# Fitting a nanobody to a DUF4440 protein

How can a binder cover oily side chains without stranding the charged ones beside them? This site on a DUF4440 domain-containing protein from Hyphomicrobiales mixes hydrophobic, acidic and basic residues across helices, strands and loops.

Target sequence: MTSTLLDIARQEIVELHEFFVRWFVDDGSPAPDFSRFEKAMAADMTMIPPEGVILDRAAVVEHVRSARGKVAGDFSITIEDVWSAYEDQNSILACYVEVQWRNGQWSRRRSSVLLSKNSSAPLGIEWRHLHETWLQAPNASQAV

Starting nanobody: EVQLVESGGGLVQAGGSLRLSCVASGIDISGLLLAWYRQPPGNERDWVATIVLYIIDYADSVKGRFTVSRDNAKNTLYLQMNSLEPEDTATYYCWDALLMIWGQGTLVTVSS

This is the structural model for those sequences.
Amino acid sequence: MTSTLLDIARQEIVELHEFFVRWFVDDGSPAPDFSRFEKAMAADMTMIPPEGVILDRAAVVEHVRSARGKVAGDFSITIEDVWSAYEDQNSILACYVEVQWRNGQWSRRRSSVLLSKNSSAPLGIEWRHLHETWLQAPNASQAV
Amino acid sequence: EVQLVESGGGLVQAGGSLRLSCVASGIDISGLLLAWYRQPPGNERDWVATIVLYIIDYADSVKGRFTVSRDNAKNTLYLQMNSLEPEDTATYYCWDALLMIWGQGTLVTVSS
């Protein structure tokens, strides 16, 4: 049985989000290896988080590095509905939903990611462009 | 406990200026993605500006008039608002993307 590019993409998306949960929370265990995240980011990767700003690789990496241990321990991420919008021999445009419990609230974001083969990346696939939008934004402060 | 507290709002004449502050406590905001939003009376919350590392982005409606900055030593995010217009009347909120939290807001009223 041969893993499809979608199967590999699903595994990478899930594993990277497992890294984020272990990285953002400091429960006294040794931190996971930051290189697992860093080596998965393409040299020219870009990201648009739900806030709409366009981030380059340096901004993405530094934001994640700065976030170590800053999230309370009741934090989880579930990846749902992974599917392929486009594939060729070396790349996949994968779409998925990210469901988070963080800081006492649920949120859901829909993401589209361009992943490309790179034998130097942890699973042989690297993140080239990620675009996220809210399906269910975190609760706002009471405006009234 | 982590909190964001906005201040500096008030009543100002059109053409005037205000500087808003967002003081963070319980978290070091260095390197994090922070943003300003505003909610006009009776309307949805609108994005105003974002800062992360050296990247700063503004909504078209405020570009050239508003400036965001950060003082990491004071753990404070600022919004300098110049050439204020009545359409800028809103409650202004700061946002921390990592913790997905809002401040309580500070009201800015711009009179003609």
């Amino acid at each position: 049985m041969t893993s499809t590019l979608l199967d590999i993409a699903r595994q990478e998306i899930v594993e990277l989000h497992e890294f984020f949960v272990r990285w953002f929370v400091d429960d006294g265990s040794p931190a996971p290896d930051f290189s697992r995240f860093e080596k998965a980011m393409a040299a020219d990767m870009t990201m648009i988080p739900p806030e709409g700003v366009i981030l380059d690789r340096a901004a993405v990496v530094e934001h994640v590095r700065s976030a170590r241990g800053k999230v309370a321990g009741d934090f989880s991420i579930t990846i749902e509905d992974v599917w392929s919008a486009y594939e060729d021999q070396n790349s996949i445009l994968a779409c998925y939903v990210e469901v988070q419990w963080r800081n006492g609230q649920w949120s859901r974001r829909r993401s589209s990611v361009l992943l490309s083969k790179n034998s130097s990346a942890p699973l042989g696939i690297e993140w080239r462009h990620l675009h996220e939008t809210w399906l269910q934004a975190p609760n706002a402060s009471q405006a009234v | 406990e982590v909190q964001l507290v906005e201040s500096g709002g008030g009543l100002v004449q059109a053409g005037g200026s205000l500087r808003l502050s967002c003081v963070a406590s319980g978290i070091d905001i260095s390197g994090l993605l922070l943003a300003w939003y505003r909610q006009p009376p009776g309307n949805e919350r609108d994005w105003v500006a974002t800062i992360v590392l050296y990247i700063i982005d503004y909504a078209d409606s405020v570009k050239g008039r508003f400036t965001v900055s950060r003082d990491n030593a004071k753990n404070t995010l600022y919004l300098q608002m110049n050439s204020l217009e009545p359409e800028d009347t809103a409650t202004y909120y700061c946002w921390d993307a990592l913790l997905m939290i809002w401040g309580q807001g500070t009201l800015v009223t711009v009179s003609s």

Every structure and outcome here is computed, not measured. Numbering runs sequentially along each chain, without an antibody scheme. Substitutions are always in the binder, whose binding loops are CDR1, CDR2 and CDR3.

## I55P

Q: What does I55P do in CDR2?

A: It is predicted to be severely damaging. Binder I55 rests against target L55, whereas the proline candidate cannot be placed reliably. Proline may distort the loop by restricting its backbone.

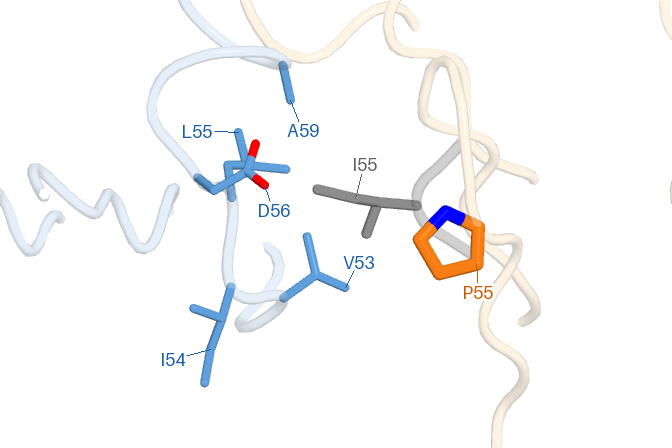
I55P near target V53, L55 and D56, with the old side chain gray, the new one orange and target residues blue. Only one of the repeated predictions is pictured each time, with dashes for its possible hydrogen bonds; the text follows the consensus of the predictions, so the two can differ.

## G31R and V52L

Q: How do G31R in CDR1 and V52L in CDR2 fare together?

A: The candidate is predicted to bind far worse. Binder G31 only grazes target E62, H63 and S66, while V52 meets target L55 and H63. No dependable complex emerges afterward. Either larger side chain could crowd the helix.

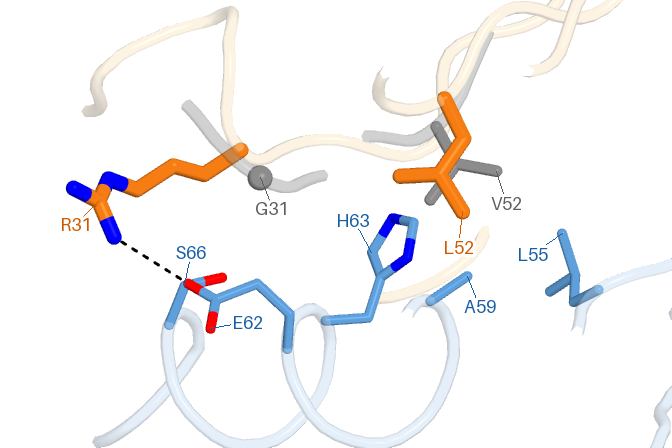
G31R and V52L beside target L55, E62, H63 and S66.

## L32D and M100K

Q: What follows from adding charges with L32D in CDR1 and M100K in CDR3?

A: Predicted binding is weaker. Binder D32 trades packing against target H63, S66 and A67 for a salt bridge to target K70. Binder K100 loses methionine's contact with target W134 and brings positive charge near target R102 and R109. Repulsion is plausible, although either substitution could be responsible.

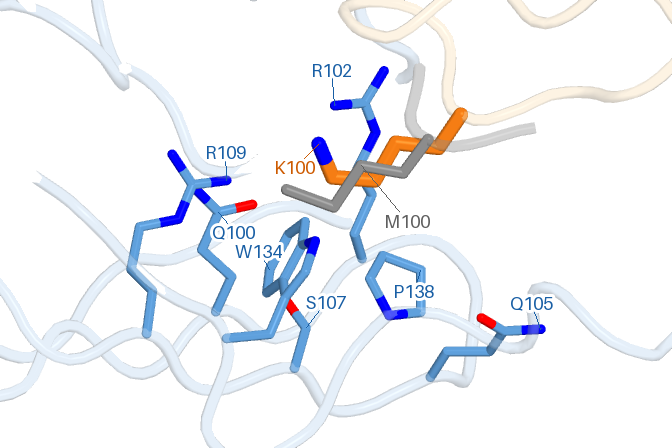
M100K among target R102, R109, W134 and P138.

## L33V

Q: Does shortening a CDR1 leucine through L33V matter?

A: The candidate is far inferior by the score. Binder L33 touches target E51 and makes a backbone hydrogen bond to target H63. With valine, the binding arrangement becomes uncertain, perhaps because leucine's reach is needed.

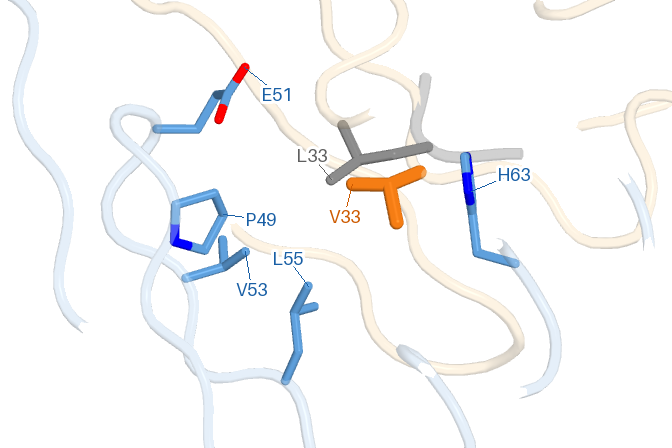
L33V near target E51, L55 and H63.

## L33N and D57P

Q: What about L33N, combined with D57P in CDR2?

A: The pair is predicted to be highly damaging, and yields no trustworthy placement. Polar asparagine replaces the leucine beside target E51, while proline replaces an aspartate that only skims target G52 and V53. Lost hydrophobic bulk or backbone strain could each contribute.

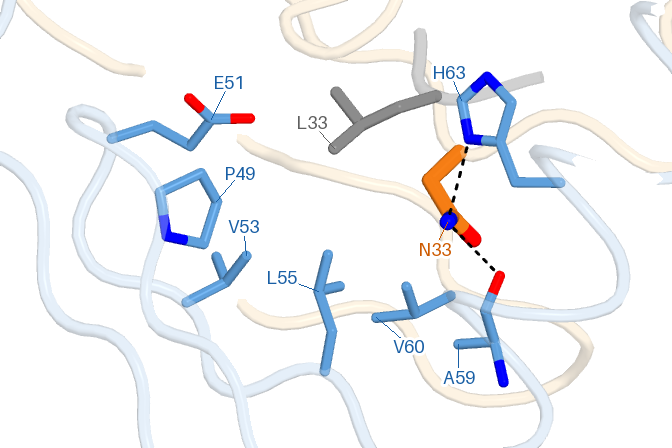
L33N near target E51, V53, L55 and H63.

## A97Y

Q: How does A97Y in CDR3 compare with the starting design?

A: It is predicted to bind more tightly and becomes the best design so far. Alanine scarcely reaches target E51 and R102, whereas tyrosine lies against target P49, P50 and E51. Its broad ring probably fills vacant space along this loop. Binder L33 also gains contact with target L55.

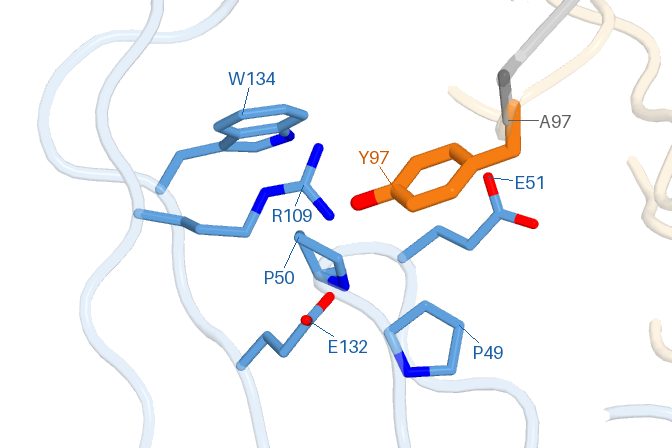
A97Y beside target P49, P50, E51, R109 and E132.

## Y58E and L98I

Q: With Y97 retained, what do Y58E in CDR2 and L98I in CDR3 do?

A: They are predicted to be advantageous, and both carry forward. Binder position 58 has no consistent target contact before or after. Binder I98 keeps leucine's packing with target F24, H63 and A67 and its backbone hydrogen bond to target R102, but loses target V64. These contacts do not explain the gain.

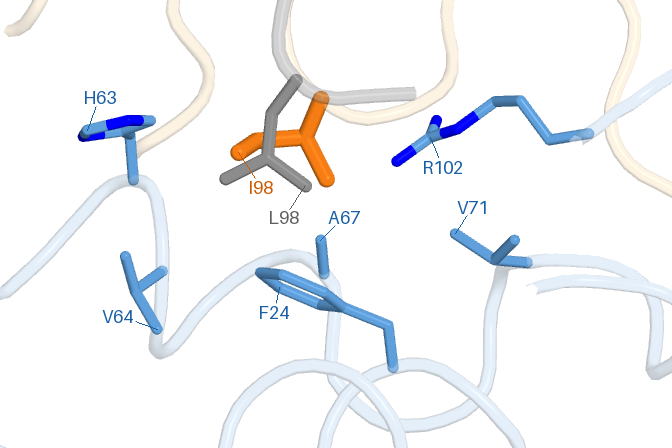
L98I among target F24, H63, V64, A67 and R102.

## L32I and Y97K

Q: What happens when L32I accompanies Y97K?

A: Predicted binding is much weaker. Binder K97 forms a salt bridge with target E51, but gives up tyrosine's packing against target P49 and P50 and the hydrogen bonds it now makes to target R109 and E132. Its charge may also repel that arginine. Binder position 32 loosens its contact with target S66.

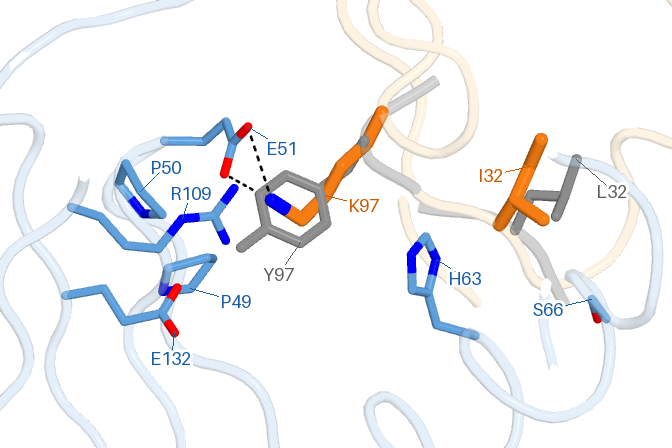
L32I and Y97K with target P49, E51, S66, R109 and E132.

## D57A and M100E

Q: What is the effect of D57A in CDR2 with M100E in CDR3?

A: Superior by the score, this candidate becomes the best design so far. Binder E100 keeps methionine's contacts with target R102 and P138, adding salt bridges to target R102 and R109 and a hydrogen bond to target S107. Binder position 57 touches target V53 either way. Charge pairing likely helps, though neither substitution is tested alone.

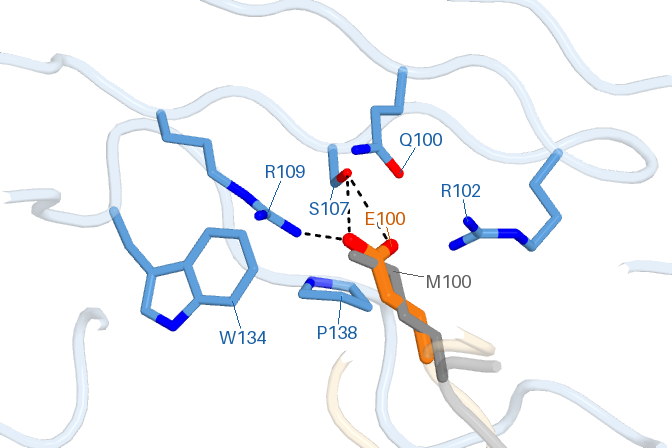
M100E among target R102, S107, R109 and P138.

## L32K

Q: How does L32K fare in CDR1?

A: It is predicted to bind worse. Lysine exchanges packing against target S66 for a hydrogen bond to that residue's backbone. Binder V2 and G26 lose their contacts with target K70, which may outweigh the new bond.

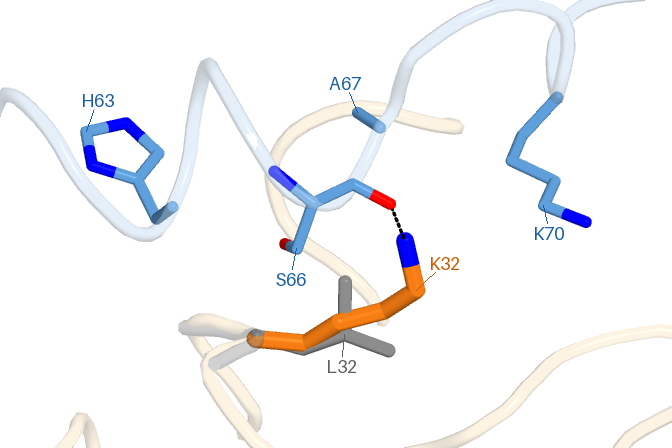
L32K near target H63, S66, A67 and K70.

## L32I

Q: What does L32I do alone?

A: It is predicted to be tolerated, with essentially no change, so leucine stays. Both similarly sized hydrophobic side chains rest against target S66. This points to Y97K as the main liability in the earlier pair, although the surrounding design differs.

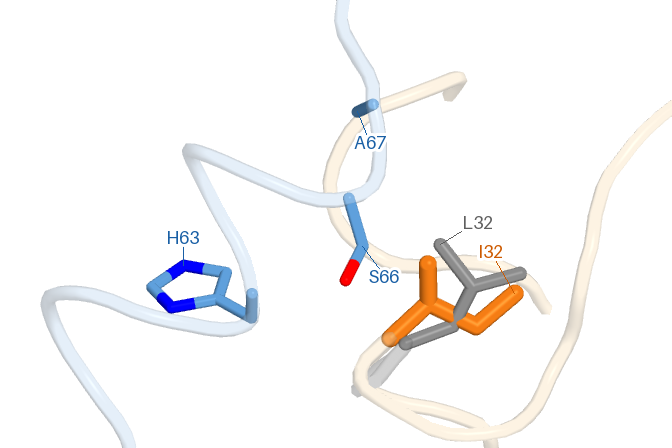
L32I near target H63, S66 and A67.

## I98L and E100N

Q: What results from pairing I98L with E100N in CDR3?

A: The candidate is inferior by the score. Binder L98 still meets target F24 and H63 but lacks the backbone hydrogen bond to target R102. Neutral binder N100 retains only target P138. The loss of glutamate's salt bridges is a likely cost.

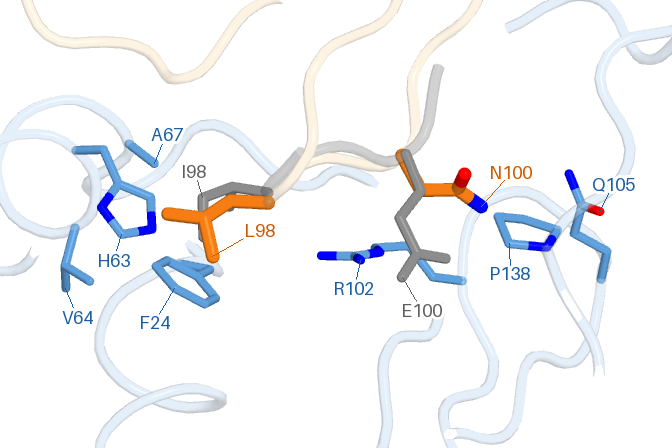
I98L and E100N with target F24, H63, R102 and P138.

## L33G

Q: How does the design respond to L33G in CDR1?

A: It is predicted to bind far more weakly. Leucine now nestles against target L55 and H63, whereas glycine offers only a backbone hydrogen bond to the histidine. As with valine, the result suggests that leucine's size and shape matter.

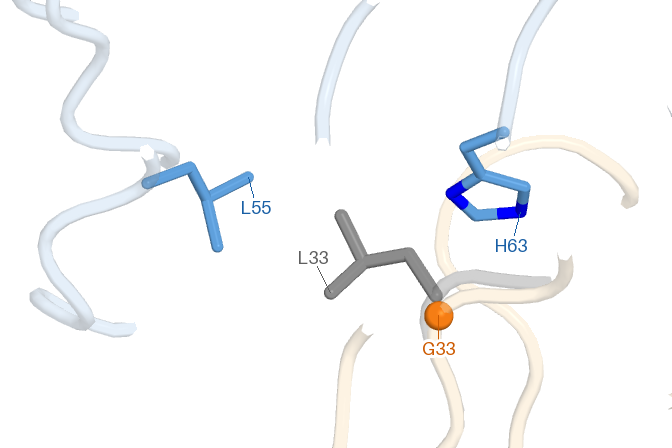
L33G beside target L55 and H63.

## I55V and Y97S

Q: What comes of I55V in CDR2 with Y97S in CDR3?

A: Together they are predicted to be very damaging. Binder V55 preserves contact with target L55. Binder S97 makes a backbone hydrogen bond to target R102, but forfeits tyrosine's packing with target M47, P49, H63 and R109 and its hydrogen bonds to target R109 and E132. Losing tyrosine seems the likelier cause.

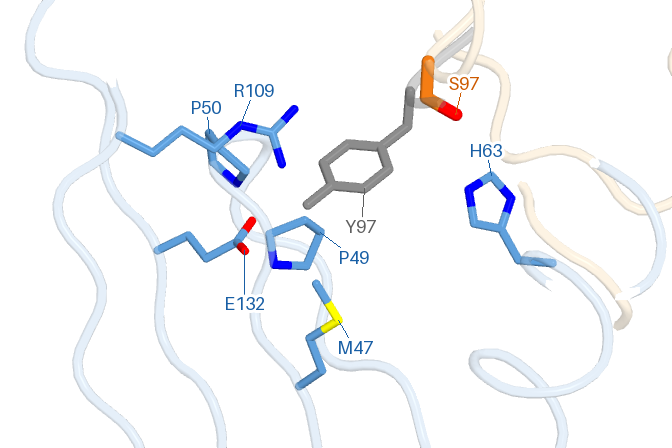
Y97S among target M47, P49, H63, R109 and E132.

## I98E and E100N

Q: What if I98E and E100N move the negative charge along CDR3?

A: Predicted binding is worse. Binder E98 still touches target F24 and hydrogen-bonds to target H63, but loses target A67. Binder N100 again lacks the salt bridges. An acid at position 98 apparently cannot replace them, though its own effect is not isolated.

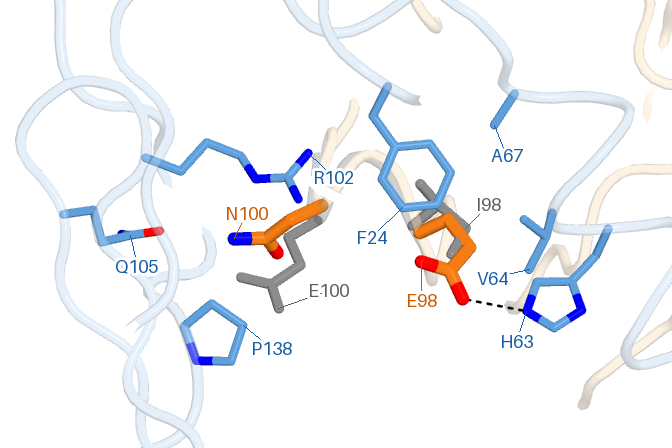
I98E and E100N with target F24, H63, A67, R102 and P138.

## I55L and E100T

Q: How do I55L in CDR2 and E100T in CDR3 perform?

A: The candidate is predicted to bind more weakly. The new leucine maintains contact with target L55. Binder T100 touches target P138 and hydrogen-bonds to target R102, but a neutral hydroxyl probably complements the arginines less well than glutamate does.

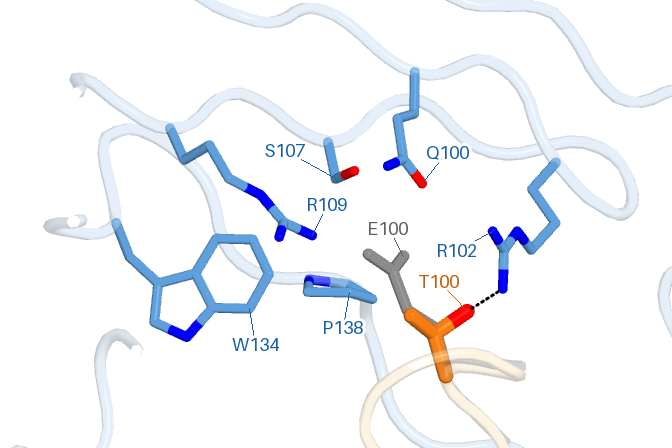
E100T among target R102, S107, R109 and P138.

## What the target asks of a binder

The best design overall carries D57A, Y58E, A97Y, L98I and M100E. It is predicted to bind far better than the start, with a confidently modelled interface.

Final sequence: EVQLVESGGGLVQAGGSLRLSCVASGIDISGLLLAWYRQPPGNERDWVATIVLYIIAEADSVKGRFTVSRDNAKNTLYLQMNSLEPEDTATYYCWDYILEIWGQGTLVTVSS

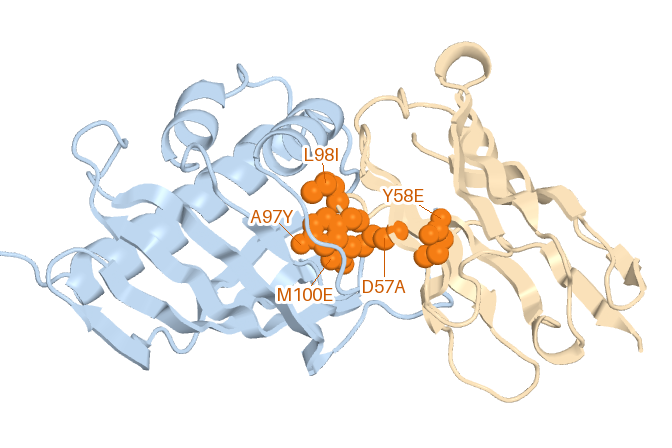
The final complex, with the target pale blue, the binder pale orange and side chains that differ from the start as orange spheres.

In CDR3, the predictions favor tyrosine at binder position 97, whose ring packs near target P49 while its hydroxyl can reach target R109 and E132. They also favor hydrophobic I98 against target F24 and H63, and acidic E100 beside target R102 and R109, although that evidence comes from paired substitutions.

In the other loops, they favor leucine at binder position 33, leucine or isoleucine at 32, and retaining I55 against target L55. They argue against shrinking binder L33 or Y97, placing lysine at 32, 97 or 100, and neutralizing E100. Candidates with proline at 55 or 57, or with 31 and 52 enlarged together, are also strongly disfavored.